# Editing a minibinder against a Paenibacillus DUF4183 protein

A tyrosine sits on a loop of the target, beside a set of strands lined with aromatic and aliphatic side chains. The target is a DUF4183 domain-containing protein from Paenibacillus, possibly just one domain of it, and a 92-residue minibinder lays two helices across this site. All structures and binding outcomes here are computed predictions, with no experimental measurements behind them.

Target sequence: MAQTYFFYTISDGEKREYTNEDQIPDYGIQSIPSPKVISYRQVFVNGVLQPRTLYRIREGSLTLTSEDVPEKGVPIIVQSIRIYR

Starting binder: NHHNSPSDEEIAAANEELFQQVEKMVEQFVKDAPSMSKKKFRIMKLIFSAYLSGPLTEVKKMIKDPKVSARAKRMFRKNKRLLKRIMRKLNQ

A model of the two together, with the target as the first chain:
């Protein structure tokens, strides 16, 4: 049994910190859950999986720590999954 | 339900549930497309395309990884088939 959480947005070319207010709100309510309750997570920038060293997650927040900011218009996606055993 | 790393099989099973939800979102997007502005359509199609292509790349890596068990690989192949089905719907 798994609970899935979606978050997706588009880079503005400048900002590194994204909160729930940055979501594109179509097709359901989105959230970035607390890492304390998540079994696994993947962060994609322009469809490319990001190693954990290039971002930080807190409840409601994604911060990109890469040297460069993603270009304006690129999609940023957080997939979070909680697995119940 | 802890921070412990899940097994490959647990990941593949959770992926199947996740991608089934994505399929519903894409199906609704396709239904909505005729009534969308051109700008909204481009943005949503870009997002869904990235949302499918990224995981497809990662699932393909798992299928080829010699450290991944044969059973987990069968489950990742199921994930791959589902992702490709969703991509066909998105690009119809």
């Amino acid at each position: 049994m798994a609970q899935t959480y979606f978050f997706y947005t588009i880079s503005d070319g400048e900002k590194r910190e994204y909160t729930n207010e940055d979501q594109i709100p179509d097709y359901g309510i989105q959230s970035i859950p607390s890492p304390k309750v998540i079994s696994y997570r993947q962060v994609f920038v322009n469809g490319v999986l990001q190693p954990r060293t290039l971002y930080r997650i807190r409840e409601g927040s994604l911060t990109l720590t890469s040297e460069d900011v993603p270009e304006k218009g690129v999609p940023i996606i957080v997939q979070s999954i909680r697995i119940y055993r | 339900n802890h921070h412990n790393s899940p097994s490959d099989e647990e990941i593949a099973a959770a992926n199947e549930e996740l991608f089934q939800q994505v399929e519903k979102m894409v199906e609704q997007f396709v239904k909505d497309a005729p009534s969308m502005s051109k700008k909204k359509f481009r943005i949503m199609k870009l997002i869904f395309s990235a949302y499918l292509s990224g995981p497809l790349t990662e699932v393909k890596k798992m299928i080829k990884d010699p450290k991944v068990s044969a059973r987990a690989k069968r489950m990742f192949r199921k994930n791959k088939r589902l992702l490709k089905r969703i991509m066909r719907k998105l690009n119809q």

The tyrosine is the target's Tyr27, and both binder helices reach it. Each round edits the best binder so far, called the reference, which begins as the starting design.

## Round 1: aspartate in place of His3

The binder's His3, in its opening loop, only grazes the target's Pro35, Lys36 and Val37. The predicted effect of aspartate on binding is negligible, so the reference stays. Asp3 finds no steady partner, and the histidine probably had little to lose.

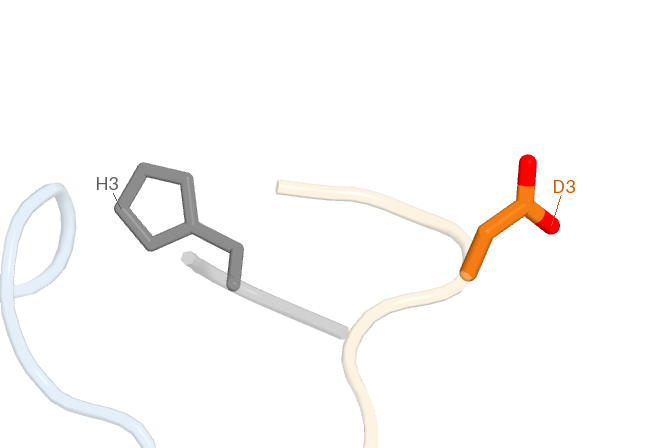
Aspartate in place of His3, with the old binder overlaid on the new pose: old side chain gray, new orange, and no target residue (otherwise blue) near enough to draw. Throughout, dashed lines are the polar contacts of just the one model drawn; the discussion ignores those that don't recur across predictions.

## Round 2: lysine in place of Glu17, tyrosine in place of Phe48

Glu17, on the binder's first helix, rests against the target's Ala2 and hydrogen-bonds to its backbone. Phe48, on the second helix, meets the target's Tyr27. The edited complex is predicted to be far looser than the reference. No reliable pose emerges, so contacts cannot explain the loss or assign it to either edit.

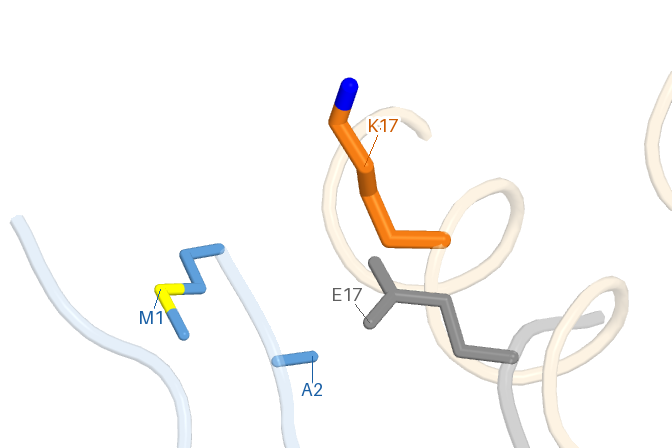
Lysine in place of Glu17, with the target's Met1 and Ala2.

## Round 3: threonine in place of Asn4

The binder's loop residue Asn4 brushes the target's Ser39. Judged against the reference, threonine confers essentially no change in predicted binding. Thr4 only skims the target's Arg85, apparently exchanging one marginal contact for another.

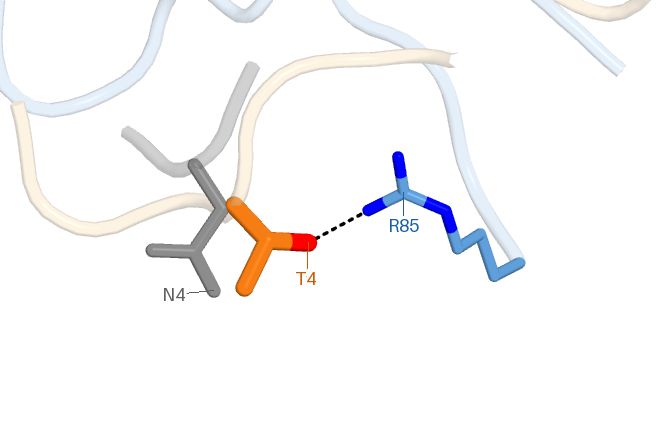
Threonine in place of Asn4, with the target's Arg85.

## Round 4: glutamine in place of Phe29

Phe29, on the binder's first helix, lies against the target's Tyr27. The glutamine variant is predicted to engage the target far less strongly than the reference does. Gln29 still reaches the tyrosine, but the binder's Gln28 loses it, and its Ala14 and Gln21 leave the target's Ile83 and Phe6, respectively. A flexible amide probably seats the helix less well than an aromatic ring.

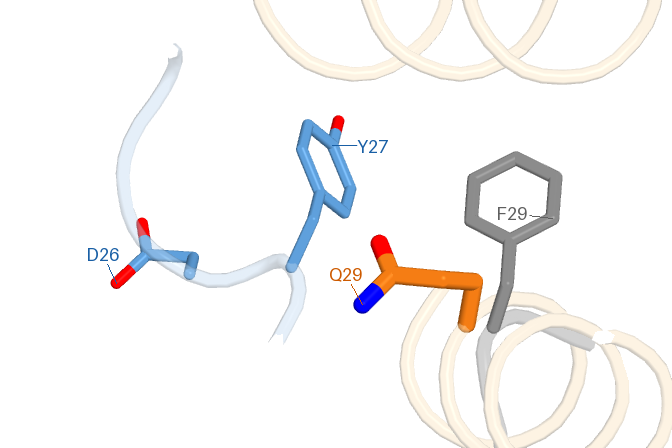
Glutamine in place of Phe29, with the target's Asp26 and Tyr27.

## Round 5: leucine in place of Asn15, histidine in place of Phe29

On the binder's first helix, Asn15 grazes the target's Tyr40 and Ile81, while Phe29 meets Tyr27. With these edits, the binder is expected to bind much worse. Leu15 merely brushes Ile81, His29 hardly reaches Tyr27, and the binder's Glu17 loses its hydrogen bond. This fits a preference for a nonpolar ring at position 29, though the leucine may contribute.

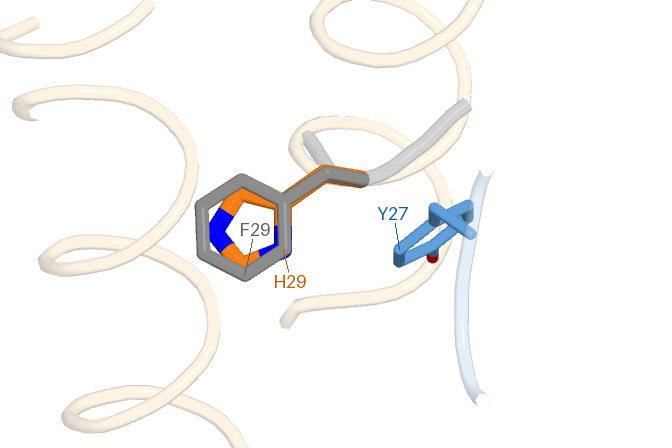
Histidine in place of Phe29, with the target's Tyr27 and the old binder overlaid on the new pose.

## Round 6: alanine in place of Asp32

Asp32, on the binder's first helix, touches the target's Tyr27 and hydrogen-bonds to it. Carrying alanine, the binder is predicted to attach far less firmly. Ala32 makes no lasting contact, and the binder's Ile47 parts from the target's Ile24. A carboxylate is a good acceptor for a tyrosine hydroxyl, so the missing bond is a likely cause.

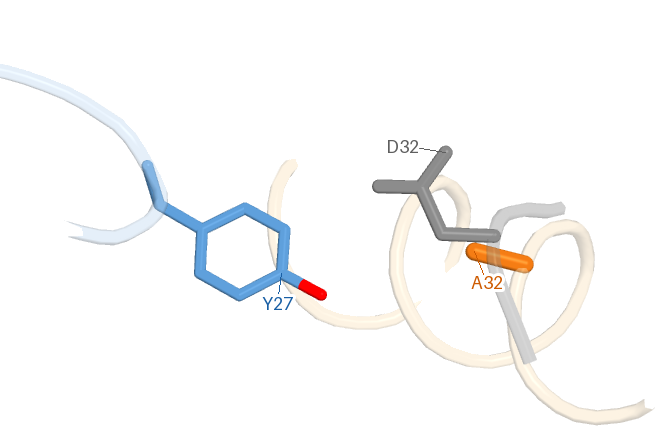
Alanine in place of Asp32, with the target's Tyr27.

## Round 7: alanine in place of Phe19

The binder's Phe19 sits on the first helix without any steady target contact. The predicted effect of alanine is strongly unfavorable. Ala19 has no steady partner either, yet the interface shifts: the first helix loses contacts with the target's Thr4, Phe6 and Ile81, while the second gains others. The phenylalanine may brace the binder's own fold, keeping its helices aligned.

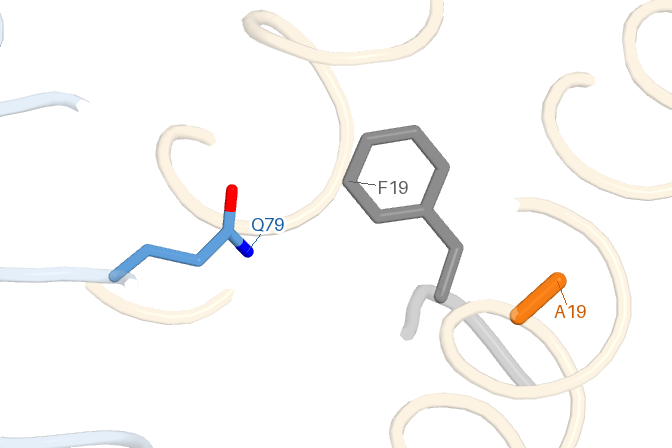
Alanine in place of Phe19, with the target's Gln79.

## Round 8: alanine in place of Leu18

Leu18, on the binder's first helix, presses against the target's strands at Thr4, Phe6, Gln79 and Ile81. The complex bearing alanine is predicted to be tighter, and this design becomes the reference.

Ala18 keeps only the Thr4 contact. The binder's Tyr51 gains a hydrogen bond to the target's Gln79, while its Gln21 loses one to Thr4. Leucine may have crowded the strands. The new bond is unlikely to be the whole explanation, since it also appears in round 1 without benefit.

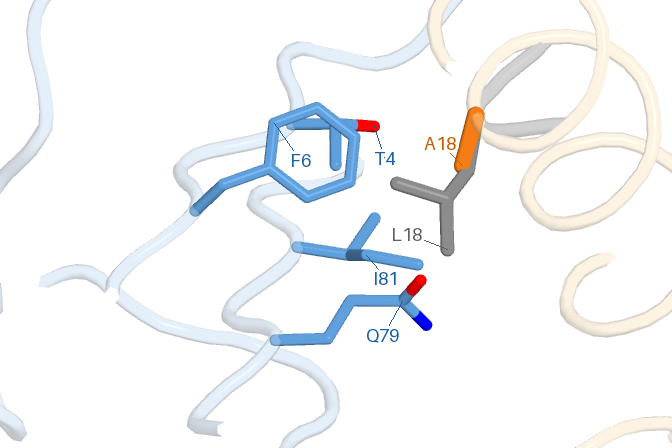
Alanine in place of Leu18, with the target's Thr4, Phe6, Gln79 and Ile81.

## Round 9: methionine in place of Ile47, glutamine in place of Phe48

On the binder's second helix, Ile47 nestles among the target's Tyr8, Ile10 and Ile24, and Phe48 meets Tyr27. Judged against the reference, the pair confers diminished predicted binding. Met47 reaches more of the target and Gln48 hydrogen-bonds to Tyr27, but the binder's Gln28 and Phe29 lose that tyrosine. Disturbed packing there may outweigh the gains, though neither edit is tested alone.

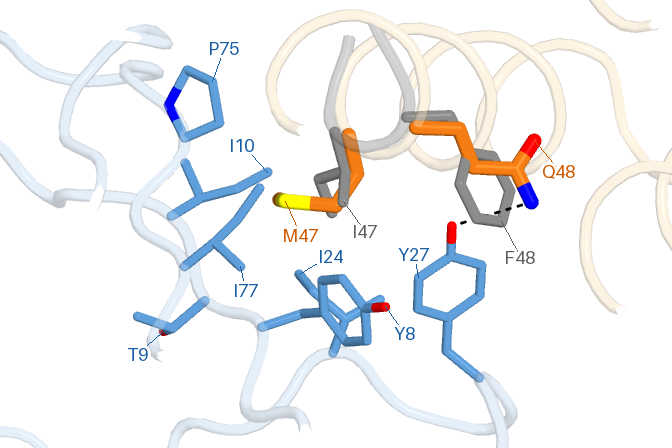
Methionine in place of Ile47 and glutamine in place of Phe48, with target residues including Tyr8, Ile10, Ile24 and Tyr27.

## Round 10: glycine in place of Ala14

Ala14, on the binder's first helix, tucks against the target's Ile81 and Ile83. The glycine variant is modelled as engaging the target far less strongly than the reference. Gly14 makes only glancing contacts, although nearby binder backbone gains hydrogen bonds to the target's Tyr40. Losing the methyl group probably costs both hydrophobic packing and helix stability.

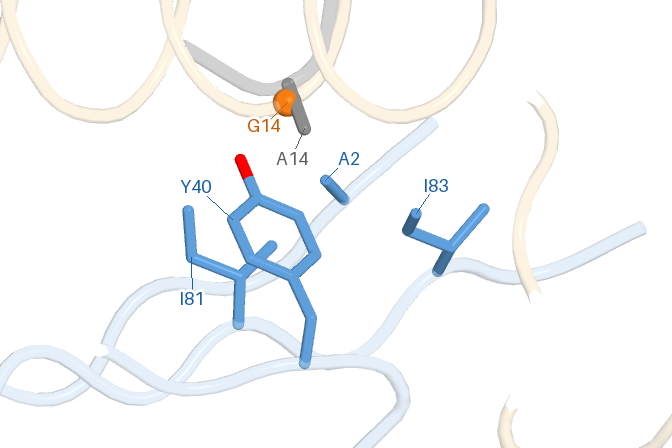
Glycine in place of Ala14, with the target's Ala2, Tyr40, Ile81 and Ile83.

## Round 11: glutamate in place of Asn4

In the current reference, the binder's Asn4 hydrogen-bonds through its backbone to the target's Arg85. With glutamate there, the binder is expected to bind about equally well. Glu4 forms a salt bridge with Arg85, but an ion pair on a loop may gain little over interacting with water.

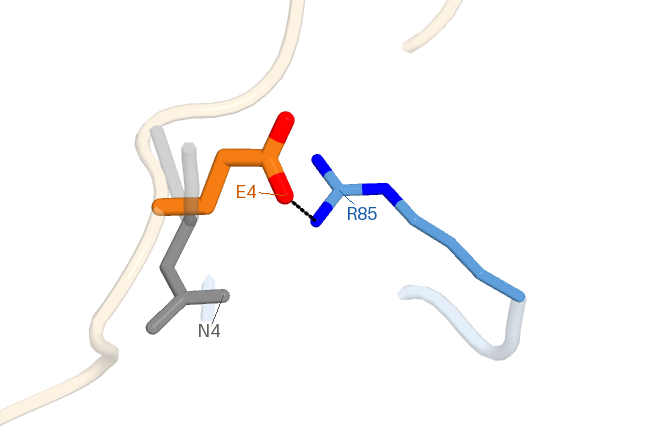
Glutamate in place of Asn4, with the target's Arg85.

## Round 12: phenylalanine in place of Ala14

The binder's Ala14 again starts against the target's Ile81 and Ile83. Carrying phenylalanine, the binder is predicted to attach much less firmly. The ring adds contacts with the target's Ala2 and Tyr40, but the binder's Glu10 loses its salt bridge to Arg85, and its Glu17 loses the hydrogen bond to Ala2. Taken with the glycine result, this suggests a space sized for a methyl group.

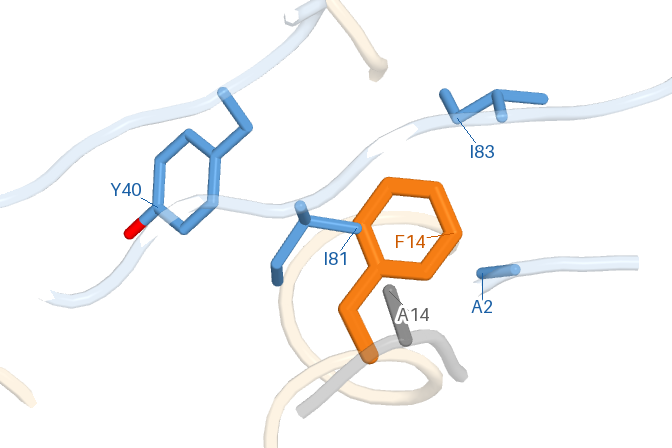
Phenylalanine in place of Ala14, with the target's Ala2, Tyr40, Ile81 and Ile83.

## Round 13: leucine in place of Glu17, alanine in place of Leu46

The binder's Glu17 bonds to the backbone of the target's Ala2, and its second-helix Leu46 leans on the target's Pro75. Together, the edits have no appreciable effect on predicted binding. Both new side chains make only faint contact with those partners, suggesting that the original interactions are dispensable.

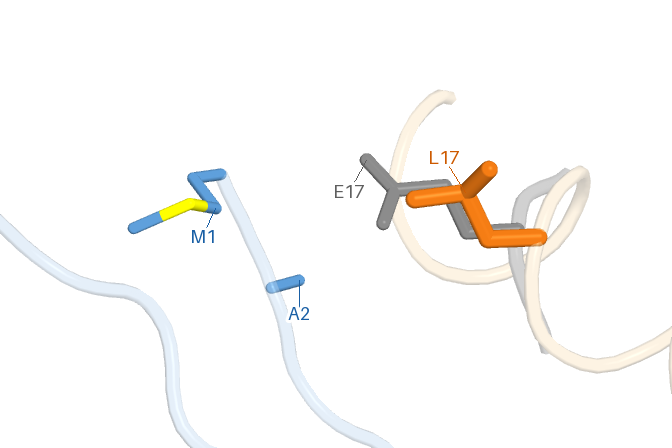
Leucine in place of Glu17, with the target's Met1 and Ala2.

## Round 14: tyrosine in place of Glu17, proline in place of Met44

The binder's Glu17 bonds to the target's Ala2, while Met44, on the second helix, spans the target's Tyr8, Asp26 and Tyr27. The resulting complex is predicted to be far looser than the reference. Tyr17 touches Ala2 without the hydrogen bond, and Pro44 retains only Tyr27. Proline tends to disrupt helices and is a plausible cause, but the edits are not separated.

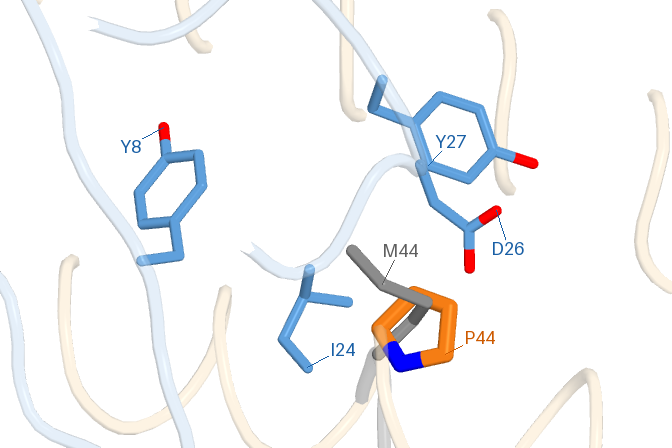
Proline in place of Met44, with the target's Tyr8, Ile24, Asp26 and Tyr27.

## Round 15: arginine in place of Pro6, valine in place of Ile11

The binder's loop residue Pro6 rests on the target's Ser39 and Ile83, and its first-helix Ile11 on the target's Tyr40. Against the reference, these edits confer greatly diminished computed binding. Val11 still meets Tyr40, while Arg6 lands near the target's Arg85. Repulsion between the positive charges could explain the loss, though the shorter valine may share responsibility.

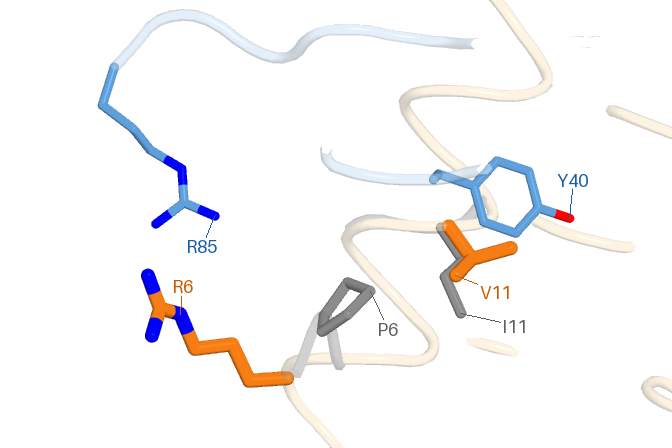
Arginine in place of Pro6 and valine in place of Ile11, with the target's Tyr40 and Arg85 and the old binder overlaid on the new pose.

## Round 16: glutamate in place of Asn15, glutamine in place of Pro55

The binder's Asn15 skims the target's Tyr40, Gln79 and Ile81, and its second-helix Pro55 touches the target's Phe44. This variant is predicted to engage the target more strongly and becomes the reference, with Ala18 retained.

Glu15 lies against Tyr40 and hydrogen-bonds to it. Gln55 keeps the Phe44 contact and adds a hydrogen bond to the target's Gln42. Longer polar side chains seem to reach partners the old ones could not, and removing proline may steady the helix. Neither edit can be credited alone.

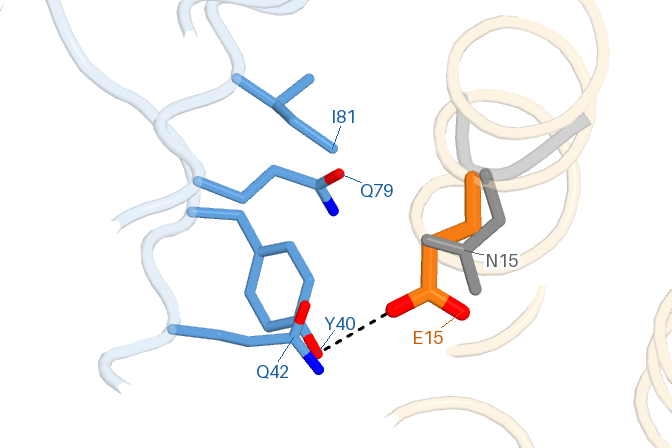
Glutamate in place of Asn15, with the target's Tyr40, Gln42, Gln79 and Ile81.

## Round 17: glutamine in place of Ala50

Ala50, on the binder's second helix, touches the target's Pro75. With glutamine, the binder is expected to bind about as well as the reference. Gln50 keeps that contact and hydrogen-bonds to the target's Asn46 and the backbone of its Gly47. These bonds may only repay the cost of displacing water.

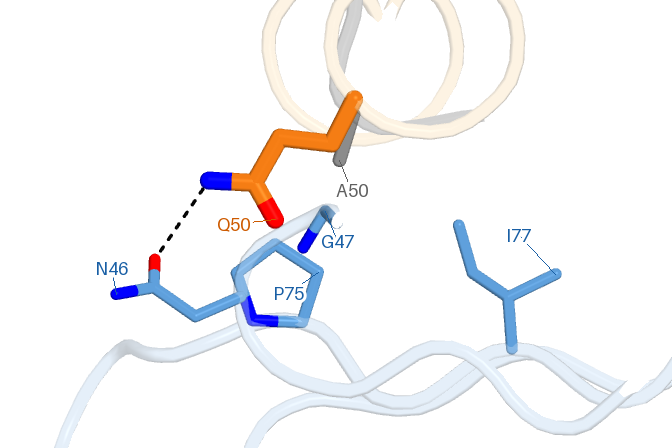
Glutamine in place of Ala50, with the target's Asn46, Gly47, Pro75 and Ile77.

## Round 18: threonine in place of Asn1, arginine in place of Glu15

The binder's terminal Asn1 has no steady partner, while its Glu15 bonds to the target's Tyr40. Carrying both edits, the binder is predicted to attach with about equal firmness. Thr1 remains free and Arg15 also hydrogen-bonds to Tyr40, suggesting that the sign of the charge matters little here.

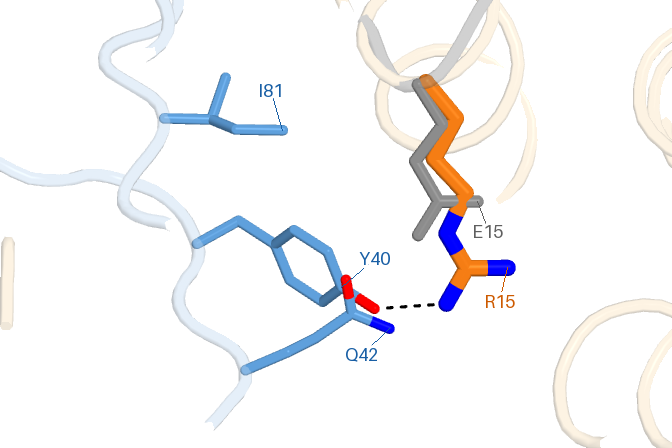
Arginine in place of Glu15, with the target's Tyr40, Gln42 and Ile81.

## Round 19: serine in place of Pro6

The binder's Pro6 now rests on the target's Ile83. The predicted effect of serine is roughly neutral, and the reference stays. Ser6 hydrogen-bonds to the target's Arg85, which may compensate for the lost nonpolar contact.

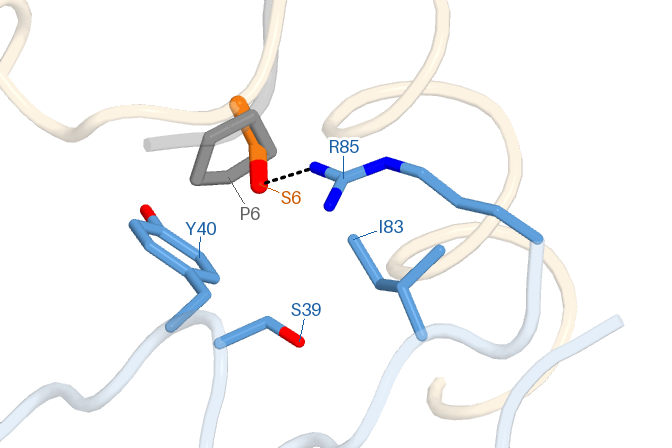
Serine in place of Pro6, with the target's Ser39, Tyr40, Ile83 and Arg85.

## The final design

The best design comes from round 16, with glutamate in place of Asn15, alanine in place of Leu18 and glutamine in place of Pro55. It is predicted to bind far better than the start, and its interface is modelled with confidence.

Final binder: NHHNSPSDEEIAAAEEEAFQQVEKMVEQFVKDAPSMSKKKFRIMKLIFSAYLSGQLTEVKKMIKDPKVSARAKRMFRKNKRLLKRIMRKLNQ

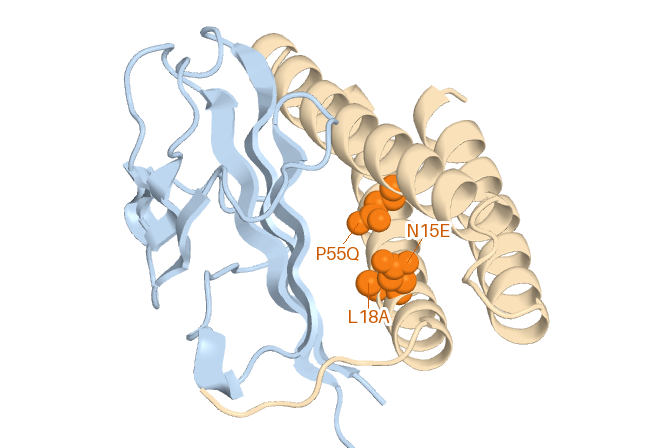
The final complex, with the target pale blue, the binder pale orange and side chains that differ from the start as orange spheres.

## What this target wants

The predictions favor enclosing the target's Tyr27, with a nonpolar ring at binder position 29 and a hydrogen-bond acceptor such as aspartate at 32. The binder's hydrophobic Met44, Ile47 and Phe48 cover that tyrosine and the neighboring strands. They look worth keeping, although they are only edited in pairs.

Over the strands, the models prefer alanine at binder positions 14 and 18. They also favor long polar side chains at 15 and 55, taken together, reaching the target's Tyr40 and Gln42. The binder's opening loop is mostly tolerant.

The predictions argue against glycine or bulk at position 14, and against trimming the binder's Phe19 just because it lacks a target contact. Less certainly, they warn against proline at 44 and positive charge near the target's Arg85. Extra contacts alone do not ensure tighter predicted binding, especially when they displace existing ones.